The starting design is a 93-residue minibinder, a small helical protein rich in acidic side chains. Its target is a helix-turn-helix transcriptional regulator from Aliarcobacter, a member of a family best known for binding DNA, and the chain shown here carries many lysines. Every structure and every outcome described below comes from computation, and none has been measured at the bench.

Target sequence: MVLNKDQEQLLKIKDIQKILPICTSKIYSLIAKNKFPKPIKIGRSSFWQLKTINDYMKEQENLNQVKGEI

Starting design: SRRALRAFMESDEGMDFFALAVKDPSYADDFFENMDDEMRNASPRTRRDYLAFREAMIEFISELEAEGLEDRSLAEKRRQFMRLLMRALRRAQ

Predicted structure:
């Protein structure tokens, strides 16, 4: 599954929400709790790298598997 | 609505957002950029309440940057924001 995938591609919050259906206020709540990746700030705008979001999703998947304790 | 807005500010999510915006006001800019788009299709009353919230936050951030609130606890800063919000909501009536 590899399209033109520059993992350094910058995403805005709307792009993230297409991948992770989490509302805006919840994303910022998770950032405040250090439970969601902090954005890259460019001027007054926040961006995330696609790689960062993919790594976050993989990390969450791994945490669910480790919950089984083996 | 005014009830929904108050409920948000009293919720864990609202408190987390407020703390984040106090620490780094650029997060308020991000939040409003997204919410401005979402409010495009909202009812006139919802848009009016949202714009009052936006105005109060901008005013509050201005007070933070002027160091008028620097020594205040997060709770005291939140009370000041709530006063600005209620004033903005009254003006929007």
């Amino acid at each position: 599954m590899v399209l033109n995938k520059d993992q350094e591609q910058l995403l805005k919050i709307k792009d993230i929400q297409k991948i992770l259906p989490i509302c805006t206020s919840k994303i910022y709540s998770l950032i405040a709790k250090n439970k969601f990746p902090k954005p890259i700030k460019i001027g007054r705008s926040s961006f995330w790298q696609l790689k960062t979001i993919n790594d976050y999703m993989k990390e969450q998947e791994n945490l669910n598997q480790v919950k089984g304790e083996i | 609505s005014r009830r929904a807005l108050r409920a948000f500010m009293e919720s864990d999510e609202g408190m987390d957002f407020f703390a984040l915006a106090v620490k780094d006001p650029s997060y308020a800019d991000d939040f409003f950029e997204n919410m401005d788009d979402e409010m495009r299709n909202a009812s006139p009353r919802t848009r009016r309440d949202y714009l009052a919230f936006r105005e109060a936050m901008i005013e509050f951030i201005s007070e933070l940057e002027a160091e008028g609130l620097e020594d205040r606890s997060l709770a005291e800063k939140r009370r000041q924001f709530m006063r600005l919000l209620m004033r903005a909501l009254r003006r929007a009536q």

The model finds no settled position for this starting design on the target, so its contacts cannot be listed residue by residue. It serves as the first working design. Each mutant is compared with the working design of the moment, and a mutant replaces it only when it is predicted to bind better.

The first mutant carries Phe31→Tyr, in the binder's third helix. It is likely on par with the working design, which stays unchanged. The mutation keeps the aromatic ring and adds a hydroxyl group, a small gain in polarity. Neither version has a settled position on the target, so no contact explains the result.

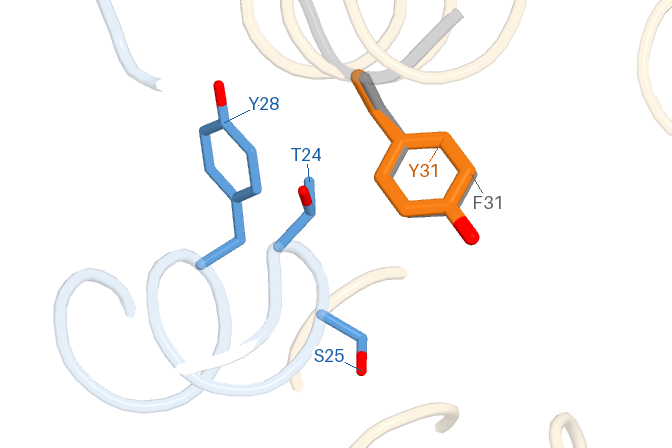
Phe31→Tyr on the binder, with the old side chain in gray, the new one in orange, and target residues Thr24, Ser25 and Tyr28 in blue. Here and below, any dashes link polar atoms that lie close in one sampled model; the discussion ignores those that don't recur across predictions.

The next mutant carries Asn34→Tyr, one helical turn further along the same helix. With this mutation introduced, the predicted affinity of the binder for the target falls, and the working design is kept. A compact polar side chain gives way to a large aromatic one, and the added bulk may be hard to accommodate. With no settled position before or after, that remains a guess.

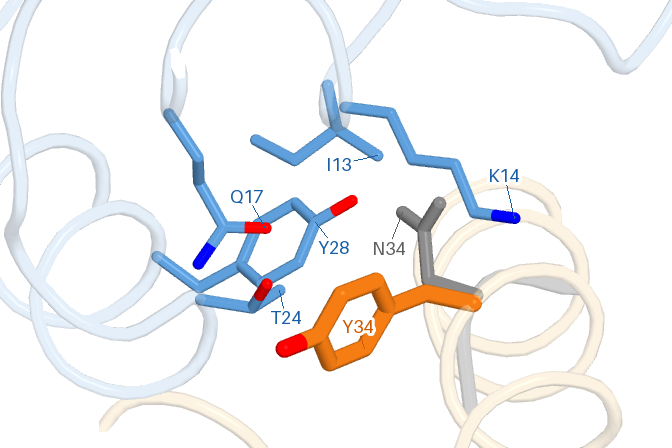
Asn34→Tyr on the binder, near target residues Ile13, Lys14, Gln17, Thr24 and Tyr28.

Three mutations come together in the next mutant: Leu20→Val in the second helix, and Asp37→Glu and Glu38→Gly in the third. Its affinity probably sinks below that of the working design, which stays. The first trims a greasy side chain, the second lengthens an acid, and the third removes an acid altogether. No contacts are resolved, and the result cannot be assigned to any one of the three.

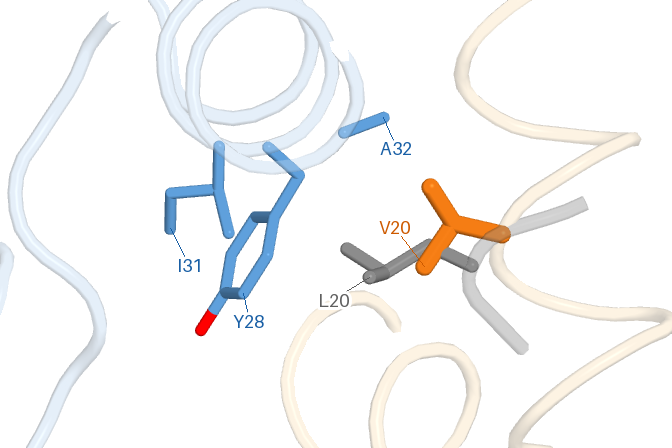
Leu20→Val on the binder, near target residues Tyr28, Ile31 and Ala32.

The next mutant has Asp29→Gln, in the third helix. As long as this mutation is included, the binder is expected to track the working design closely, so nothing is carried forward. Glutamine is longer than aspartate and has no charge. The model places neither version securely, so it cannot show what the lost charge means at this position.

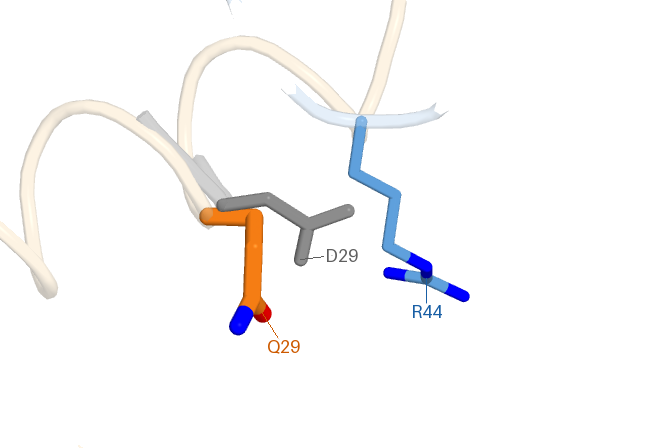
Asp29→Gln on the binder, near target residue Arg44.

Phe31→Tyr returns in the next mutant, now joined by Pro44→Ala in the fourth helix and Leu89→Val in the fifth. This mutant is likely on par with the working design, which remains in place. The changes are modest: a hydroxyl gained, a proline relaxed to alanine, and a leucine slightly shortened. Again there is no settled position from which to read an effect.

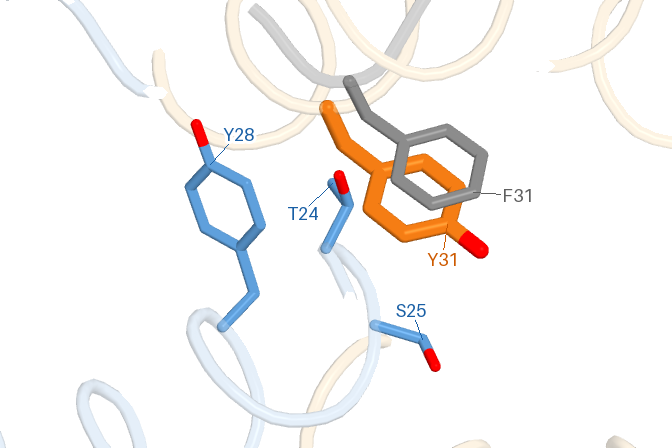
Phe31→Tyr on the binder, near target residues Thr24, Ser25 and Tyr28.

The next mutant carries Leu20→Phe, in the second helix. With it introduced, the predicted affinity holds steady, and the working design does not change. Both side chains are large and hydrophobic, which may be why the swap matters little. No contacts are available to test that idea.

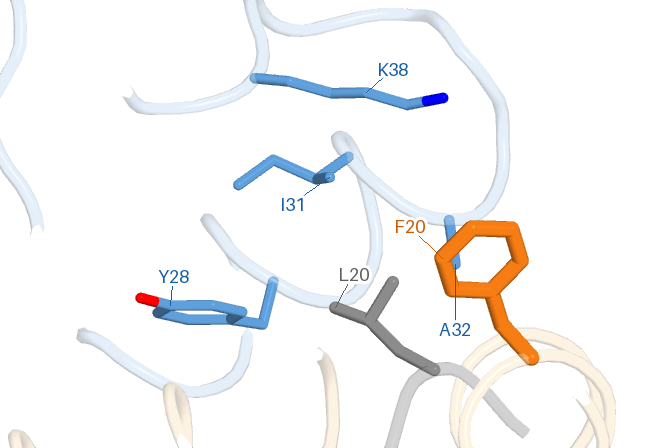
Leu20→Phe on the binder, near target residues Tyr28, Ile31, Ala32 and Lys38.

Three mutations in the third helix make up the next mutant: Tyr27→Phe, Asp30→Val and Asp37→Tyr. Its affinity probably sinks below that of the working design, which is kept. Together they remove one hydroxyl and two negative charges and add hydrophobic surface. Without a settled position or a variant that separates them, the cause stays open.

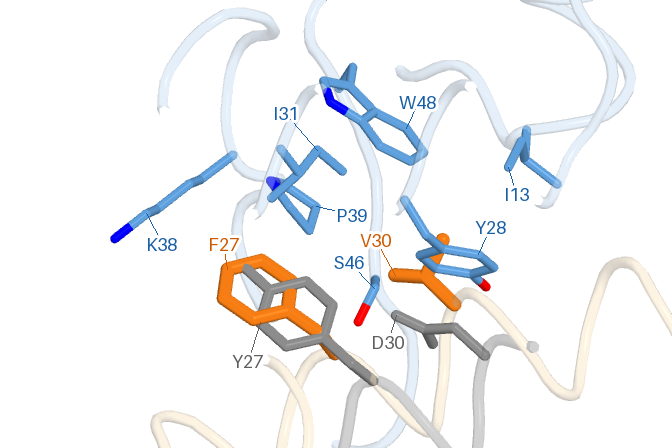
Asp30→Val and Tyr27→Phe on the binder, near target residues Ile13, Tyr28, Ile31, Lys38, Pro39, Ser46 and Trp48.

The next mutant changes three neighbors in the third helix: Asp29→Tyr, Asp30→Ser and Phe31→His. As long as all three are included, the binder is expected to underperform the working design, and they are not carried forward. Two acids are lost, and a hydrophobic ring becomes a more polar one. The contacts are unresolved on both sides, so they offer no explanation.

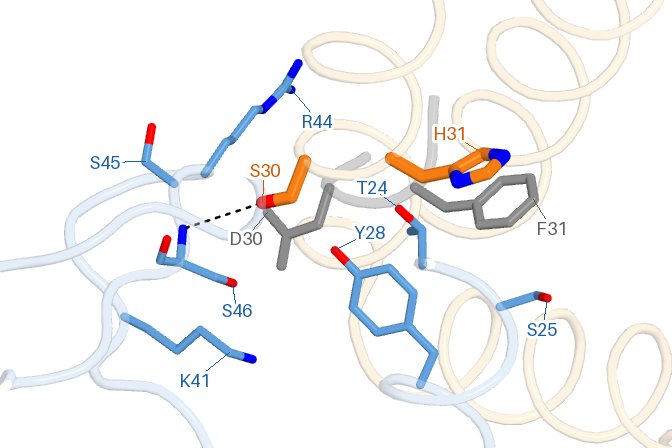
Asp30→Ser and Phe31→His on the binder, near target residues Thr24, Ser25, Tyr28, Lys41, Arg44, Ser45 and Ser46.

Asp12→Glu in the second helix is combined with Asp30→Gly and Phe31→Tyr in the third. This mutant is likely a tighter binder than the working design and takes its place, so all three mutations are carried forward. The model now settles on a position. Binder Glu12 packs against target Lys33 and forms a salt bridge with it. Binder Tyr31 lies against target Thr24, Ser25 and Tyr28, and its backbone hydrogen-bonds to Tyr28. Binder Gly30 makes only slight contact with Tyr28, Arg44 and Ser46. Phe31→Tyr alone left the prediction unchanged earlier, so the gain probably depends on the other changes or on the combination, though no variant shows which.

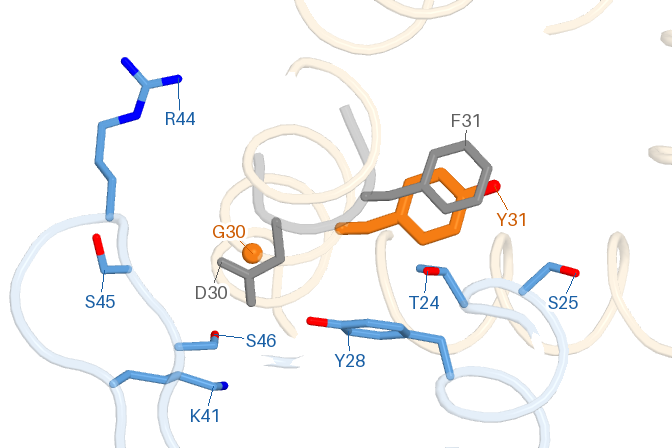
Asp30→Gly and Phe31→Tyr on the binder, near target residues Thr24, Ser25, Tyr28, Lys41, Arg44, Ser45 and Ser46.

From this new working design, the next mutant combines Glu13→Asp in the second helix with Tyr27→Lys and Met35→Ile in the third. With them introduced, the predicted affinity falls a long way, and the working design is kept. Before the change, binder Glu13 hydrogen-bonds to target Ser25 and packs on Lys26 and Ser29, Tyr27 covers Tyr28, Ile31, Pro39 and Lys41, and Met35 rests on Thr24. Afterward the settled position is gone. Placing a lysine close to target Lys41 probably hurts, but the three effects are not separated.

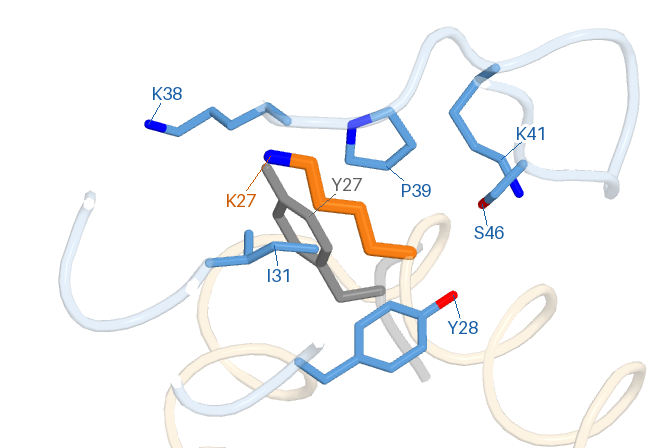
Tyr27→Lys on the binder, near target residues Tyr28, Ile31, Lys38, Pro39, Lys41 and Ser46.

The next mutant carries Asp24→Asn, in the loop between the binder's second and third helices. Its affinity probably sinks far below that of the working design, which stays. Binder Asp24 forms a salt bridge with target Lys41. Asparagine is nearly the same size but uncharged, and the settled position disappears, which suggests that the negative charge matters here.

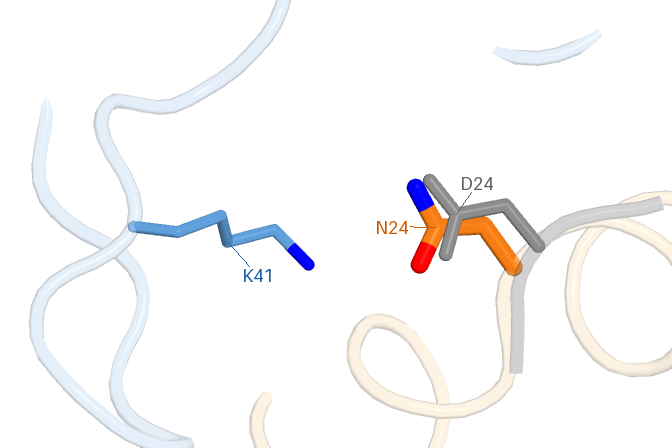
Asp24→Asn on the binder, near target residue Lys41.

Leu20→Pro, in the second helix, defines the next mutant. As long as it is included, the binder is expected to underperform the working design by a wide margin, so it is dropped. Binder Leu20 packs on target Tyr28, Ile31 and Ala32, a largely hydrophobic patch. Proline tends to disrupt helices, which probably disturbs this surface, and the model no longer finds a settled position.

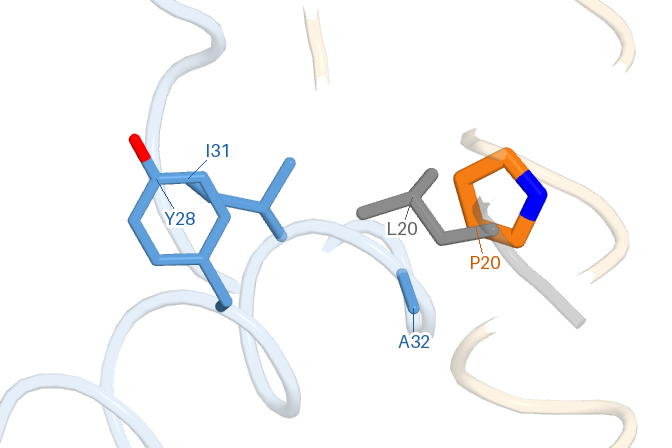
Leu20→Pro on the binder, near target residues Tyr28, Ile31 and Ala32.

The next mutant has Asp16→Glu, also in the second helix. It is likely a much looser binder than the working design, which does not change. Binder Asp16 hydrogen-bonds to target Ser29, packs on Ser29 and Lys33, and forms a salt bridge with Lys33. Glutamate keeps the charge but is longer, and the settled position is lost. The extra length probably fits poorly in this spot.

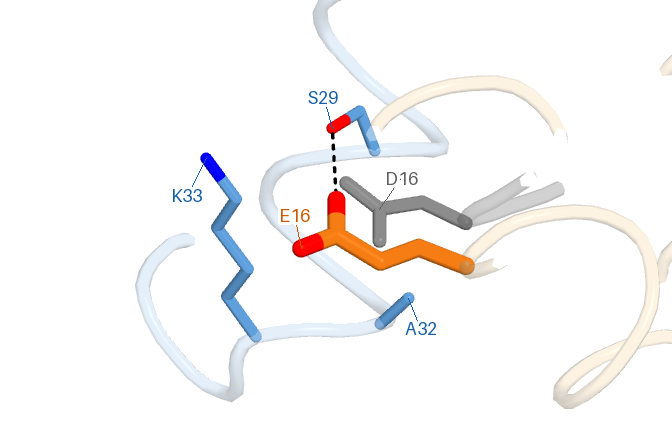
Asp16→Glu on the binder, near target residues Ser29, Ala32 and Lys33.

The next mutant carries Asn34→Gly, in the third helix. With it introduced, the predicted affinity rises sharply, and this mutant becomes the working design. Binder Asn34 packs on target Ile13, whereas Gly34 only grazes Ile13 and Thr24. Elsewhere, binder Glu38 gains hydrogen bonds to Gln17 and to the backbone of Thr24. Removing the side chain may let the helix settle into a better position.

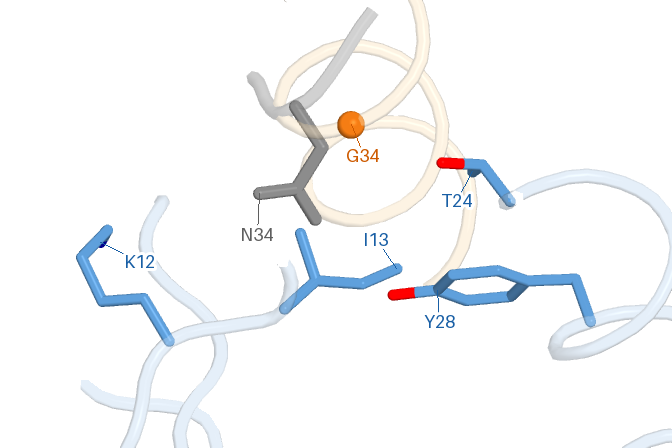
Asn34→Gly on the binder, near target residues Lys12, Ile13, Thr24 and Tyr28.

Ala19→Ser in the second helix now joins Pro44→Ala and Leu89→Val, in the fourth and fifth helices. The affinity of this mutant probably stays level with that of the working design, which is retained. None of the three positions makes a steady contact with the target before or after, which fits the flat result. The one difference at the interface is that binder Glu38 now also packs on target Thr24.

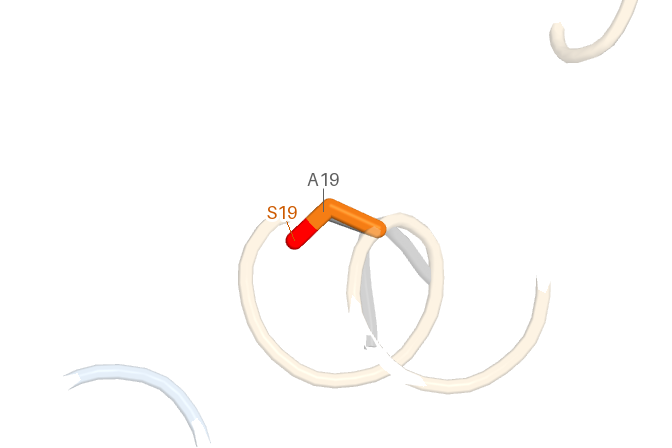
Ala19→Ser on the binder, at a position with no target residue close enough to be drawn.

The next mutant carries Asp37→Ser, in the third helix. As long as it is included, the binder is expected to track the working design closely, and it is not carried forward. Binder Asp37 packs on target Lys14 and forms a salt bridge with it, while Ser37 makes only slight contact. The contacts alone would suggest a loss, so this salt bridge probably contributes little.

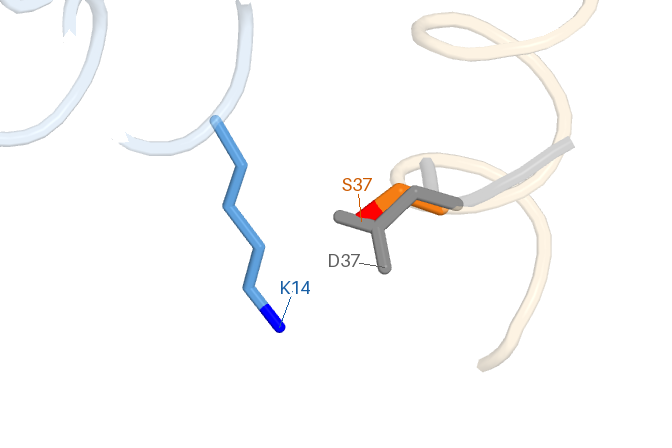
Asp37→Ser on the binder, near target residue Lys14.

Asp16→Asn in the second helix is combined with Tyr27→Ile and Asp29→Lys in the third. This mutant is likely a much looser binder than the working design, which stays. Binder Asp16 bonds to target Ser29 and Lys33, Tyr27 packs on Tyr28, Ile31, Pro39 and Lys41, and Asp29 forms a salt bridge with Arg44. The settled position vanishes. Two acids facing basic residues are gone, one replaced by a positive charge, which probably contributes, but the shares cannot be divided.

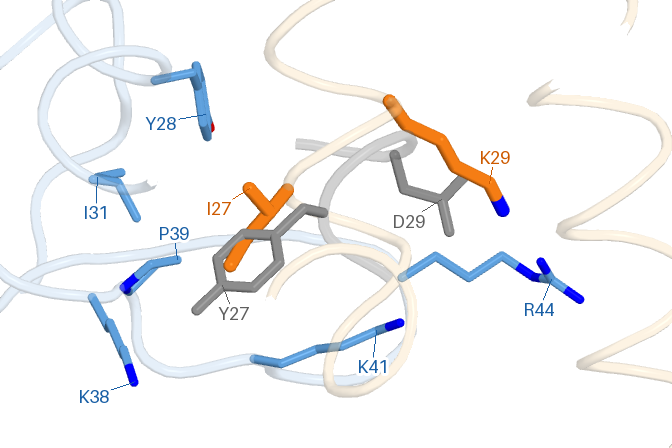
Tyr27→Ile and Asp29→Lys on the binder, near target residues Tyr28, Ile31, Lys38, Pro39, Lys41 and Arg44.

The next mutant has Glu10→Ala, in the first helix. With it introduced, the predicted affinity holds steady, and the working design is unchanged. Neither side chain makes a steady contact with the target, so losing this charge probably has little to act on.

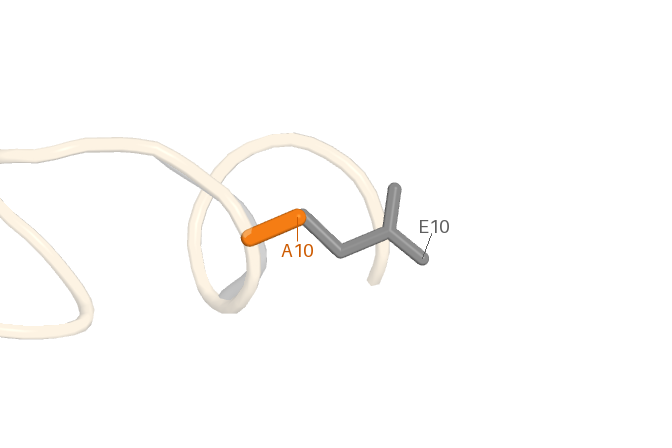
Glu10→Ala on the binder, at a position with no target residue close enough to be drawn.

No further mutants follow, and the best design overall is the one carrying Asp12→Glu, Asp30→Gly, Phe31→Tyr and Asn34→Gly. It is predicted to bind far better than the starting design, and the model places it with confidence.

Final design: SRRALRAFMESEEGMDFFALAVKDPSYADGYFEGMDDEMRNASPRTRRDYLAFREAMIEFISELEAEGLEDRSLAEKRRQFMRLLMRALRRAQ

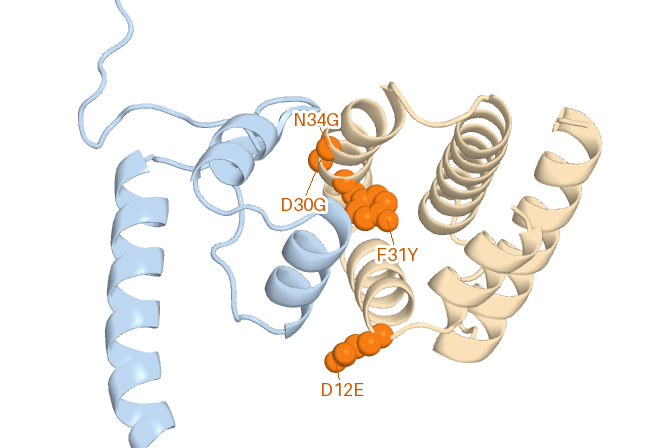
The whole final complex, with the target in pale blue, the binder in pale orange, and the side chains that differ from the start as orange spheres.

The predictions favor a binder that meets this target with its second and third helices and the loop between them. Much of the interface is acid facing base. Binder Glu12 and Asp16 reach target Lys33, Asp24 reaches Lys41, Asp29 reaches Arg44, and Glu33 reaches Lys12. The clearest evidence is at two of these. Position 24 favors a negative charge, since asparagine alone is predicted to be costly, and position 16 favors the shorter aspartate over glutamate. At position 29 an acid looks sensible, but lysine was tried only alongside other changes, and glutamine made no difference before the binder had a settled position. Not every salt bridge counts equally, because serine at position 37 is predicted to do about as well as aspartate.

Between the charges, the target favors hydrophobic and aromatic cover. Leu20 sits on Ile31 and Ala32, and a large greasy side chain seems to suit it, while proline should be avoided. Tyr27 spans Tyr28, Ile31, Pro39 and Lys41. Both mutants that replace it with a nonaromatic residue are predicted to do far worse, though each also changes other positions. Tyr31 covers Thr24, Ser25 and Tyr28, but it brought no gain on its own.

Polar contacts complete the surface: Glu13 with Ser25, Ser26 with Lys41, and Glu38 with Gln17 and Thr24. Position 34 favors glycine, the smallest choice, over asparagine, and tyrosine there was predicted to be worse in the starting design. Glycine at position 30 belongs to a successful combination, but its own share is unknown. Changes far from the target, as at positions 10, 19, 44 and 89, are predicted to matter little, so effort is better spent on the two contacting helices and their loop.